The surface this binder covers on the tRNA-intron lyase of Nosema bombycis combines a hydrophobic patch, formed by strands and a neighboring helix and loop, with basic and polar side chains. The binder is an antibody Fv, with heavy (HC) and light (LC) chains each numbered sequentially. All structures and binding outcomes here are computational estimates, and none has been measured.

Target sequence: MVSLKSYAESLGFFVSDGFKYGVDLLLYTDHPSKVHSKYALLLDRNQSFFEIVAIQRVCCSVNKRLIFVKENEGKYEFYWIRRSINLNKKWDE

Starting design: VH: QVQLVESGAEVKKPGSSVKVSCKASGGTFSRSGFSWVRQAPGQGPEWMGGITPIFDTIKYAPKFQGRVTITADDFAGTVYMELSSLRSEDTAMYYCAKRPDFFFDLTPDVWGKGTTVTVSS VL: QSVLTQPPSVSAAPGQKVTISCSGSSSNIEGNFVSWYQQLPGTAPKLLIYDNNYRPSGIPDRFSGSKSGTSATLGITGLQTGDEADYYCGTDDFGGSDQYVFGGGTKLTVL

Predicted starting complex, target first:
């Protein structure tokens, strides 16, 4: 199985580490000298709900889309974590 | 630089169908995302749906679900939109648009010039 | 009817400042990223602002975007007669099926 970094590069993204934002990778749609990163990739490590909410708030504050990544049967599955975890609405609704 | 060219203007009768094509050139078609957007005279744009050819992923706006079919021909580098059961309110300018990437961003970034579909007797 | 609400029109004199509002909900504006489009008469819409407040190359910095809660705002300073156009907001919406939605538009008149 290829690494997530190599897989993202094969899709045409420029990639850097995401440690500053508490995520694994940052994806750029063009060279990082020309654009800000657009996606923040977080690998599934069974993070707690509160941990994911904290990461999502950081990503939102800097205009990055948080993408949760699962490895399933040798493939990567991508899920956009939106700010739908709003305090005004229960997450089970 | 990606260029988008829609097929020519069409005049259709109510109850018929129209199929509009959009030839994309100057980029990598398989790694692009595309949308169809229409705009009736004097009104705002309306997103109809989109396609990501590499994943064969198609999304439709609920308003058009059941009447619109979006397809792609990777070999021809062309995206198609077919709208059936035409009514007079379907008279509009129809645009194809390229998204900023093929991933999650649905934003219509680069727009074609559009093509007119007129529905009248 | 538009999911996103904009005032139908705004006007100001050359050199002045205007803002155009866009009201939505938690499933679109608040939860996602807002774009703005300029449509000059007889032309296709053109991307003016993306990801809430970023400008594409070639868009002057007198155009700005911001977002707070369920509302977004386009700001235009140093108004020019060439800015007379229709302006639309747009964003992803996940209140039902995933889709993209636009505002109904705001006609800017430069007096």
């Amino acid at each position: 199985m290829v690494s997530l970094k190599s897989y993202a590069e094969s899709l045409g993204f420029f990639v850097s580490d995401g440690f500053k934002y508490g995520v694994d990778l940052l994806l750029y749609t063009d060279h990082p000298s020309k654009v800000h990163s657009k996606y923040a990739l977080l690998l599934d490590r069974n993070q707690s709900f509160f941990e994911i909410v904290a990461i999502q708030r950081v990503c939102c504050s800097v205009n990055k889309r948080l993408i949760f990544v699962k490895e399933n049967e040798g493939k990567y599955e991508f899920y956009w974590i939106r700010r739908s975890i709003n305090l005004n609405k229960k997450w089970d609704e | 630089q990606v260029q988008l060219v829609e097929s020519g203007a069409e005049v259709k009768k109510p109850g018929s169908s129209v199929k509009v094509s959009c030839k994309a050139s100057g980029g990598t078609f398989s790694r692009s995302g595309f949308s169809w957007v229409r705009q009736a005279p004097g009104q705002g744009p309306e997103w109809m749906g989109g396609i990501t050819p590499i994943f064969d992923t198609i999304k439709y706006a609920p308003k058009f679900q059941g009447r619109v079919t979006i397809t792609a021909d990777d070999f021809a580098g062309t995206v198609y939109m077919e709208l059936s059961s035409l009514r007079s309110e379907d008279t509009a300018m129809y645009y194809c648009a390229k998204r900023p990437d093929f991933f999650f961003d649905l934003t219509p970034d680069v727009w074609g010039k559009g093509t007119t579909v007129t529905v009248s007797s | 009817q538009s999911v996103l609400t904009q005032p139908p029109s705004v006007s100001a004199a050359p050199g002045q400042k205007v803002t155009i509002s866009c009201s939505g909900s938690s499933s679109n504006i608040e939860g996602n990223f807002v774009s703005w489009y300029q449509q000059l008469p007889g032309t296709a819409p053109k991307l003016l602002i993306y990801d809430n407040n970023y400008r594409p190359s070639g868009i002057p910095d007198r155009f700005s975007g911001s977002k707070s809660g369920t509302s977004a705002t386009l700001g235009i300073t140093g108004l020019q007669t060439g800015d007379e156009a229709d302006y639309y907001c747009g964003t992803d919406d996940f209140g039902g099926s995933d889709q993209y939605v636009f505002g109904g538009g705001t006609k800017l008149t430069v007096l």

Binder residues always carry HC or LC; all others belong to the target. At the start, HC Phe102, HC Phe103 and HC Phe104 of CDR-H3 cover target Leu11, Phe13, Tyr39, Ile67 and Phe78 through Trp80. Binder aspartates pair with Lys38, Arg65 and Arg82, while CDR-L2 hydrogen bonds to Asn63. Each variant is made from the best design so far, called the baseline.

## Variant 1: HC I58T

With HC I58T on the binder, predicted affinity roughly matches the baseline, which stays unchanged. Neither isoleucine nor the smaller, more polar threonine makes steady target contact from this CDR-H2 position, which probably explains the tolerance.

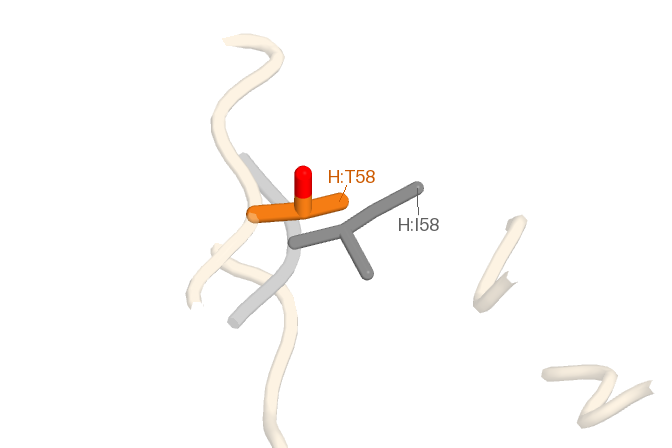
HC I58T has no target residue near enough to draw; close-ups show old side chains in gray, new ones in orange and target residues in blue. Only one of the repeated predictions is pictured each time, with dashes for its possible hydrogen bonds; a bond that most other predictions lack is treated as absent in the text.

## Variant 2: LC D92E

When LC D92E is present, the binder's hold on the target is expected to stay about the same. This CDR-L3 residue keeps its charge, grows by one methylene and still lies against Trp80. Elsewhere, HC Phe55 and HC Phe103 pick up Trp91, and HC Thr57 meets Asp92. These added contacts bring no clear benefit, and the mutation is not kept.

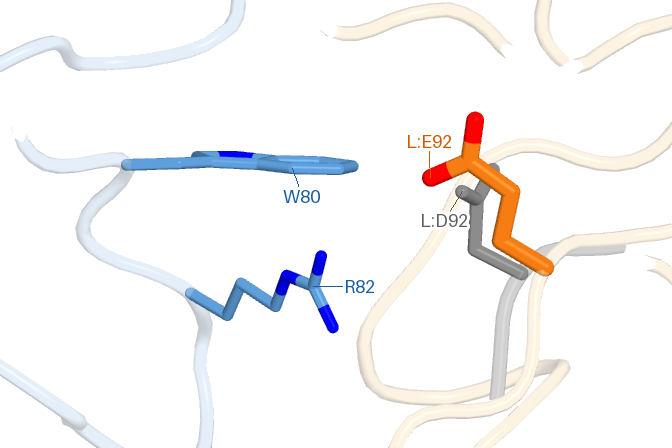
LC D92E is shown with target Trp80 and Arg82.

## Variant 3: LC Q99Y

Against the baseline, the LC Q99Y variant wins on predicted affinity. Neither glutamine nor tyrosine at this CDR-L3 position touches the target steadily, so contacts do not explain the gain. The aromatic ring might help support the binding loops from within the antibody. The mutation enters the baseline.

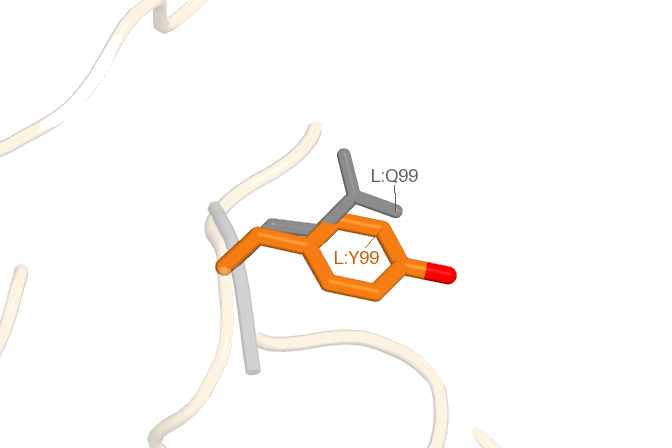
LC Q99Y is shown with no target residue in drawing range.

## Variant 4: HC F104S

The HC F104S variant comes next, and its modelled binding is far weaker than the baseline's. The CDR-H3 phenylalanine nestles among Tyr39, Ile67, Phe78, Tyr79 and Trp80, and makes a backbone hydrogen bond with Tyr39. With serine, the complex cannot be placed reliably, so its contacts are unknown. A small hydroxyl side chain probably cannot replace a ring buried against so much nonpolar surface. Phenylalanine stays.

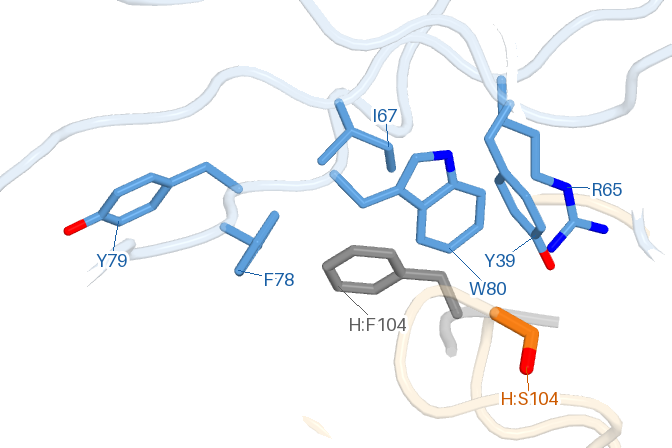
HC F104S is shown with target Tyr39, Arg65, Ile67, Phe78, Tyr79 and Trp80.

## Variant 5: LC N32G

Compared with the baseline, the binder carrying LC N32G shows a gain in computed affinity. The CDR-L1 asparagine hydrogen bonds to Arg82, whereas glycine has no steady contact, so the contacts alone do not account for the result. An exposed hydrogen bond competes with water and may be worth little, and glycine may let the loop adopt a more comfortable shape. The mutation is carried forward.

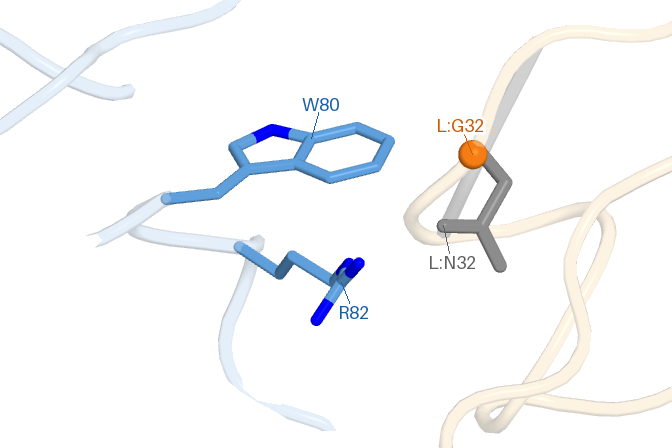
LC N32G is shown with target Trp80 and Arg82.

## Variant 6: HC F104W

The HC F104W variant is predicted to be a far worse binder than the baseline. Tryptophan still reaches Ile67, Phe78 and Trp80, but loses the packing against Tyr39 and Tyr79 and the backbone hydrogen bond to Tyr39. Its neighbor HC Phe103 trades Ile67 for Leu11. The site appears to select for shape as well as hydrophobicity, with serine too small and the indole too bulky to seat the loop in the same way. The baseline is unchanged.

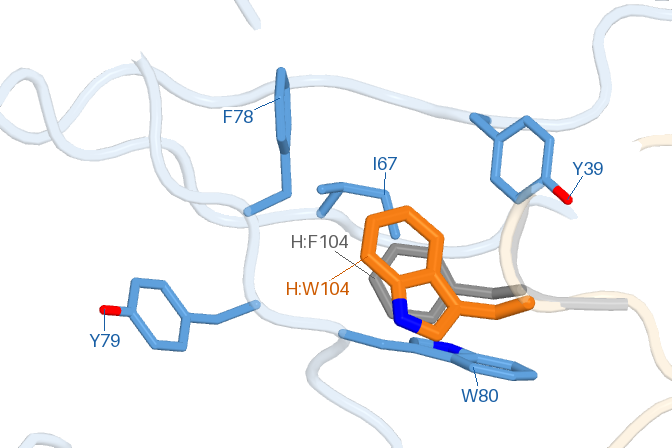
HC F104W is shown with target Tyr39, Ile67, Phe78, Tyr79 and Trp80.

## Variant 7: HC F55L, HC F102L and LC F33H

With HC F55L, HC F102L and LC F33H together, predicted affinity falls sharply relative to the baseline. Beforehand, HC Phe55 in CDR-H2 touches Leu11, HC Phe102 covers Leu11 and Phe13, and LC Phe33 in CDR-L1 rests against Asn63, Arg65 and Trp80. Afterward, no dependable binding arrangement emerges. Replacing three phenyl rings with smaller or more polar groups may remove too much packing, but this variant cannot assign the loss to any one mutation. None is kept.

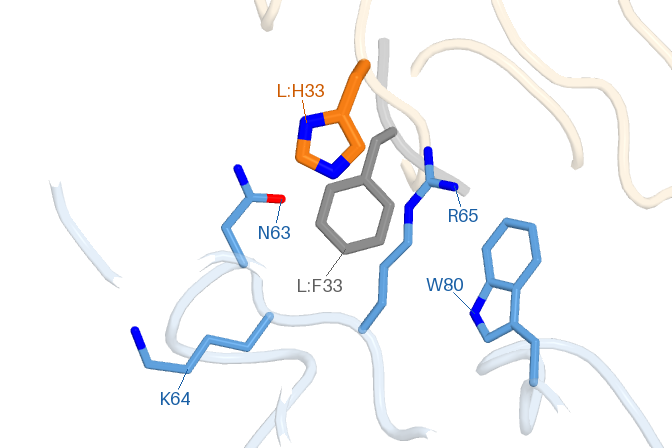
LC F33H is shown with target Asn63, Lys64, Arg65 and Trp80.

## Variant 8: LC D51E

Once LC D51E is introduced, the binder's grip is expected to loosen greatly. The CDR-L2 aspartate makes a salt bridge with Arg65 and a backbone hydrogen bond with Asn63. Glutamate bridges to both Lys38 and Arg65 but loses the bond to Asn63. Since the charge is the same, the extra length probably disturbs a close local fit, at a cost the additional salt bridge does not repay. Aspartate stays.

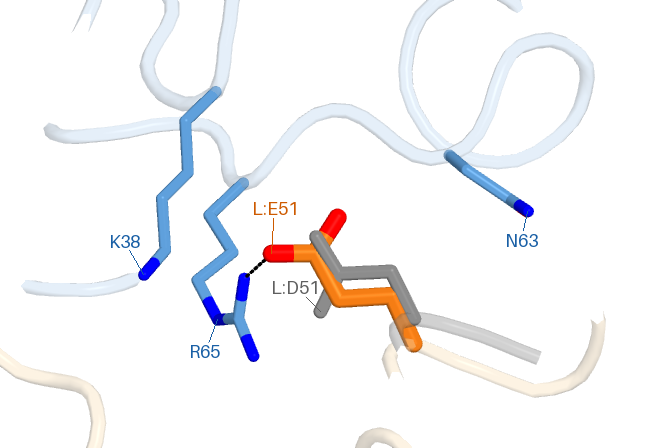
LC D51E is shown with target Lys38, Asn63 and Arg65.

## Variant 9: HC D56G

The HC D56G variant beats the baseline on computed affinity. This CDR-H2 position has no steady target contact before or after, although HC Phe102 now reaches Trp91. The benefit is presumably indirect: glycine may relax the loop, or removing a negative charge may ease the approach of the target's acidic C-terminal end. This variant becomes the baseline.

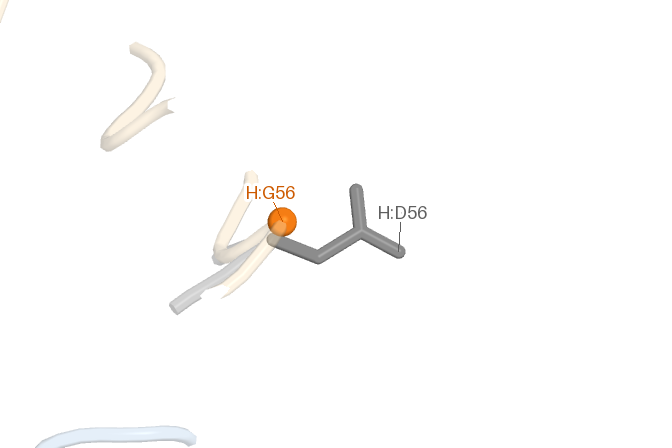
HC D56G is shown with no target residue close enough to include.

## Variant 10: LC F33N

For the LC F33N variant, modelled binding is much weaker than that of the baseline. Phenylalanine lies against Asn63, Arg65 and Trp80. Asparagine hydrogen bonds to the first two and still packs against Arg65, but no longer reaches Trp80. Elsewhere, HC Asp105 gains packing with Arg65 and HC Phe102 loses Trp91. The new polar bonds, which require shedding water, seem a poor exchange for the ring's broad contact. The mutation is dropped.

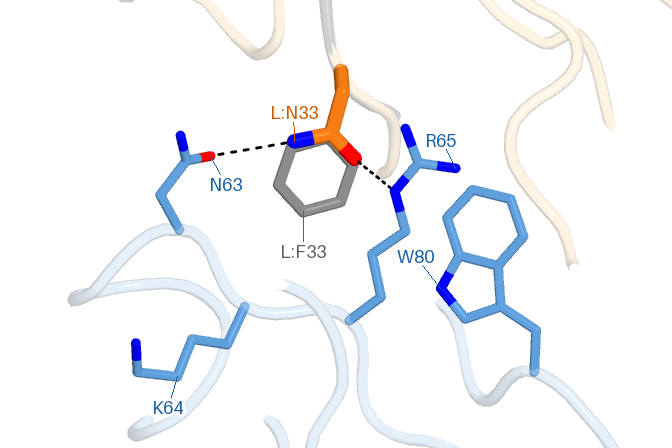
LC F33N is shown with target Asn63, Lys64, Arg65 and Trp80.

## Variant 11: HC S32L, HC I58T and HC F102I

In comparison to the baseline, the binder carrying HC S32L, HC I58T and HC F102I gains predicted affinity. HC position 32, in CDR-H1, and HC position 58 make no steady target contact in either form. HC Ile102 keeps the phenylalanine's contact with Leu11 but not that with Trp91. Meanwhile, HC Arg31 exchanges a hydrogen bond to the Ser10 backbone for packing against Gly12.

An aliphatic side chain evidently can serve beside Leu11 in this setting. HC I58T alone is about neutral in the starting design, which hints that the other mutations matter more, but neither is isolated. All three are carried forward.

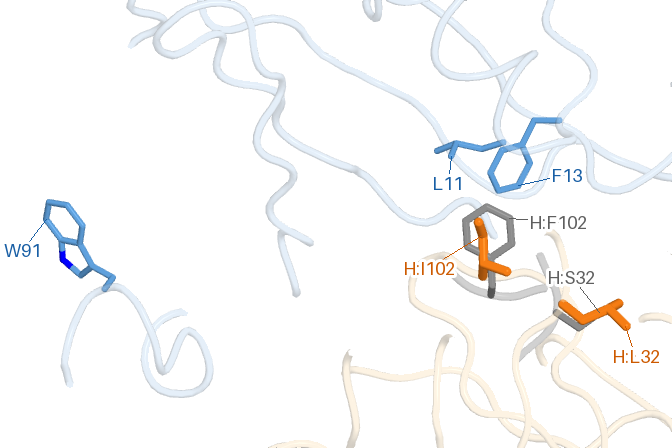
HC F102I and HC S32L are shown with target Leu11, Phe13 and Trp91.

## Variant 12: LC F33W

The LC F33W variant is modelled as a worse binder than the baseline. Tryptophan keeps Asn63 and Arg65 and adds Lys38, but gives up Trp80. HC Phe104 also loses Tyr79, while HC Arg31 regains its bond to the Ser10 backbone. The penalty is milder than for asparagine, suggesting that a larger ring does part of the job. Both replacements lose Trp80, so that contact may be one reason phenylalanine fits best, and it is retained.

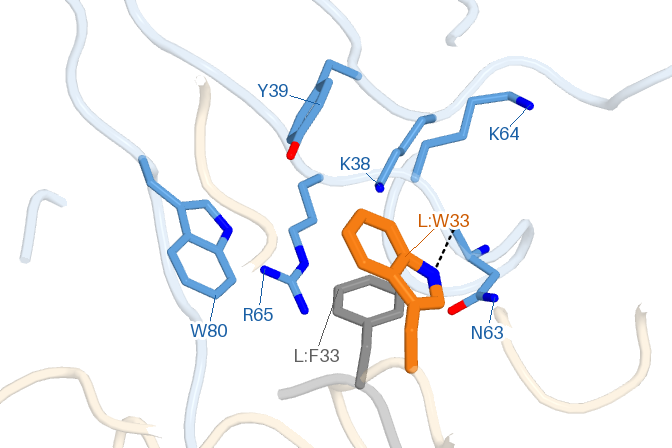
LC F33W is shown with target Lys38, Tyr39, Asn63, Lys64, Arg65 and Trp80.

## Variant 13: LC D98L

With LC D98L present, the binder's hold is predicted to loosen markedly. The CDR-L3 aspartate forms a salt bridge with Arg82, which leucine only grazes. LC Asp51 and LC Asn53 also lose their hydrogen bonds to Asn63. Leucine cannot offset the arginine's charge, and the losses in another loop suggest that this ion pair helps position the light chain. The baseline keeps aspartate.

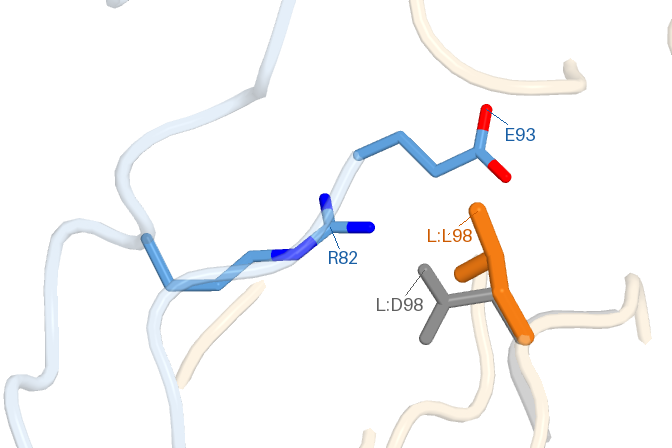
LC D98L is shown with target Arg82 and Glu93, with the old binder superimposed on the new pose.

## Variant 14: LC E30G

Against the baseline, the LC E30G variant roughly ties on predicted affinity. Neither residue at this CDR-L1 position engages the target steadily. Replacing an acidic loop residue with glycine is therefore no general recipe for improvement, and the mutation is not adopted.

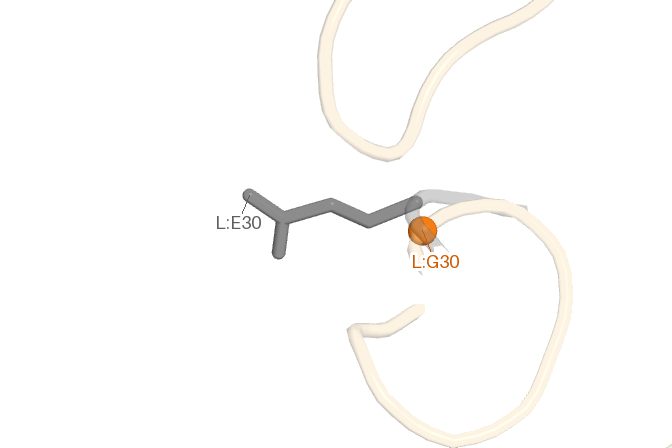
LC E30G is shown with no target residue near enough to appear.

## Variant 15: HC P100L

Turning to the HC P100L variant, computed binding is stronger than that of the baseline. Proline and leucine both merely brush Thr29 and Lys38, and neighboring HC Asp101 loses its packing against Thr29, so the contacts offer no clear explanation. Proline restricts the backbone, and removing it may help CDR-H3 settle against the target. The mutation joins the baseline.

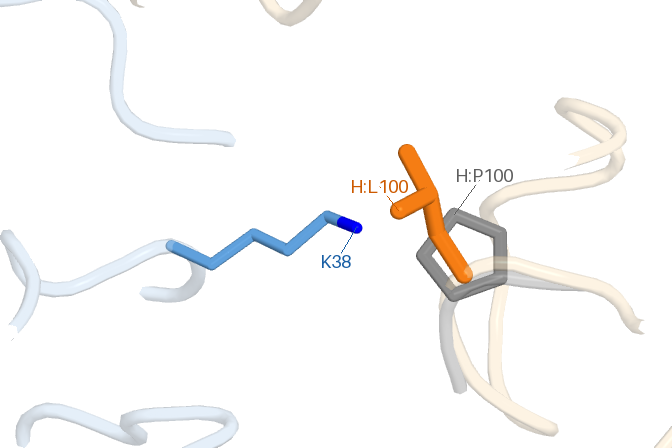
HC P100L is shown with target Lys38.

## Variant 16: HC F104S

Made on the current baseline, the HC F104S variant is again predicted to be a far worse binder. By now the phenylalanine touches Lys90 and Trp91 as well as Tyr39, Ile67 and Phe78 through Trp80. Serine preserves only the backbone hydrogen bond to Tyr39, and the binder shifts on the target. LC Asp51 gains a salt bridge with Lys38, but both it and LC Asn52 lose their bonds to Asn63. The backbone bond alone appears unable to anchor the binder without the ring, so phenylalanine remains.

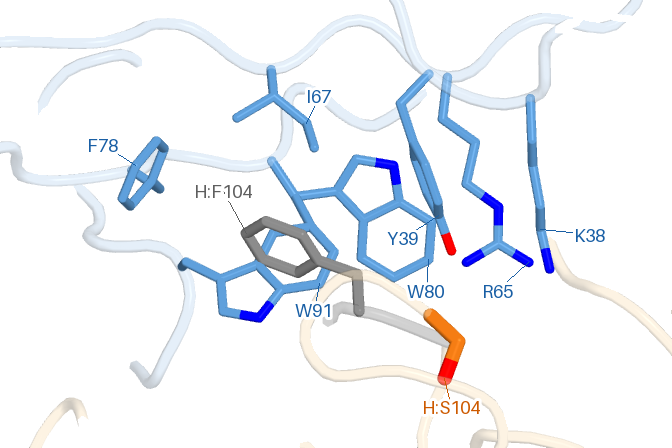
HC F104S is shown with target Lys38, Tyr39, Arg65, Ile67, Phe78, Trp80 and Trp91.

## Variant 17: HC F55L

With HC F55L alone, expected affinity is about level with the baseline, which is retained. Phenylalanine contacts Leu11, Trp91 and Glu93, whereas leucine contacts Trp91 and Asp92, and HC Ile102 gains a backbone hydrogen bond with Trp91. Either hydrophobic side chain seems adequate here. This tolerance, together with the sensitivity of LC Phe33, makes LC F33H a plausible cause of the loss in variant 7, though the backgrounds differ and HC F102L is never tested alone.

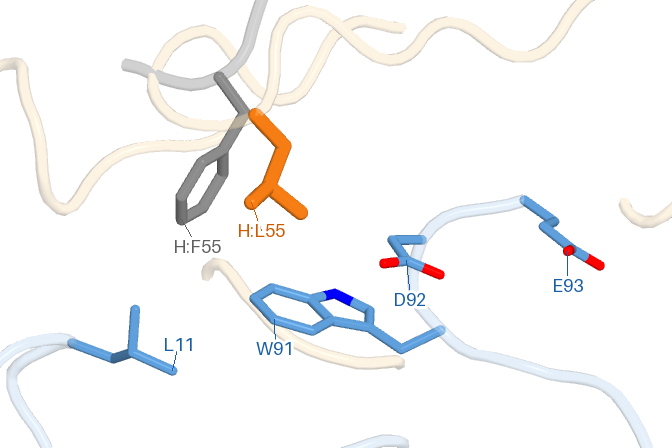
HC F55L is shown with target Leu11, Trp91, Asp92 and Glu93.

## What this target wants

The best design is variant 15, which has a confidently modelled interface and is predicted to bind far better than the start. It carries HC S32L, HC D56G, HC I58T, HC P100L, HC F102I, LC N32G and LC Q99Y.

Final design: VH: QVQLVESGAEVKKPGSSVKVSCKASGGTFSRLGFSWVRQAPGQGPEWMGGITPIFGTTKYAPKFQGRVTITADDFAGTVYMELSSLRSEDTAMYYCAKRLDIFFDLTPDVWGKGTTVTVSS VL: QSVLTQPPSVSAAPGQKVTISCSGSSSNIEGGFVSWYQQLPGTAPKLLIYDNNYRPSGIPDRFSGSKSGTSATLGITGLQTGDEADYYCGTDDFGGSDYYVFGGGTKLTVL

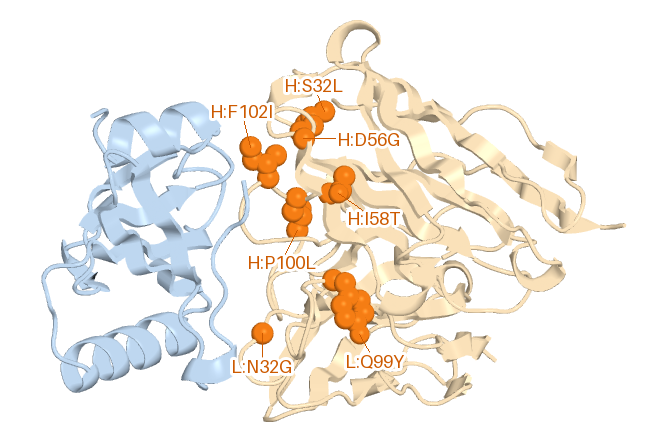
The whole final complex shows the target in pale blue, the binder in pale orange and side chains that differ from the start as orange spheres.

The predictions favor phenylalanine at HC 104, seated among Tyr39, Ile67, Phe78 and Trp80, and another at LC 33, spanning Asn63, Arg65 and Trp80. Around these rings they favor aspartate at LC 51 for Arg65 and at LC 98 for Arg82, with the CDR-L2 hydrogen bonds to Asn63 intact. HC Phe103 extends the hydrophobic core, and HC Asp101 and HC Asp105 supply further salt bridges, although none of these three is tested by mutation.

There is more latitude near Leu11 and Trp91, where HC 55 accepts leucine and HC 102 accepts isoleucine, at least in combination. The predicted gains come mostly from loop positions with little or no direct contact, possibly through changes in loop shape. The predictions thus favor exploring those supporting positions, and they argue against shrinking or enlarging the two key rings, lengthening LC Asp51 or making LC Asp98 hydrophobic.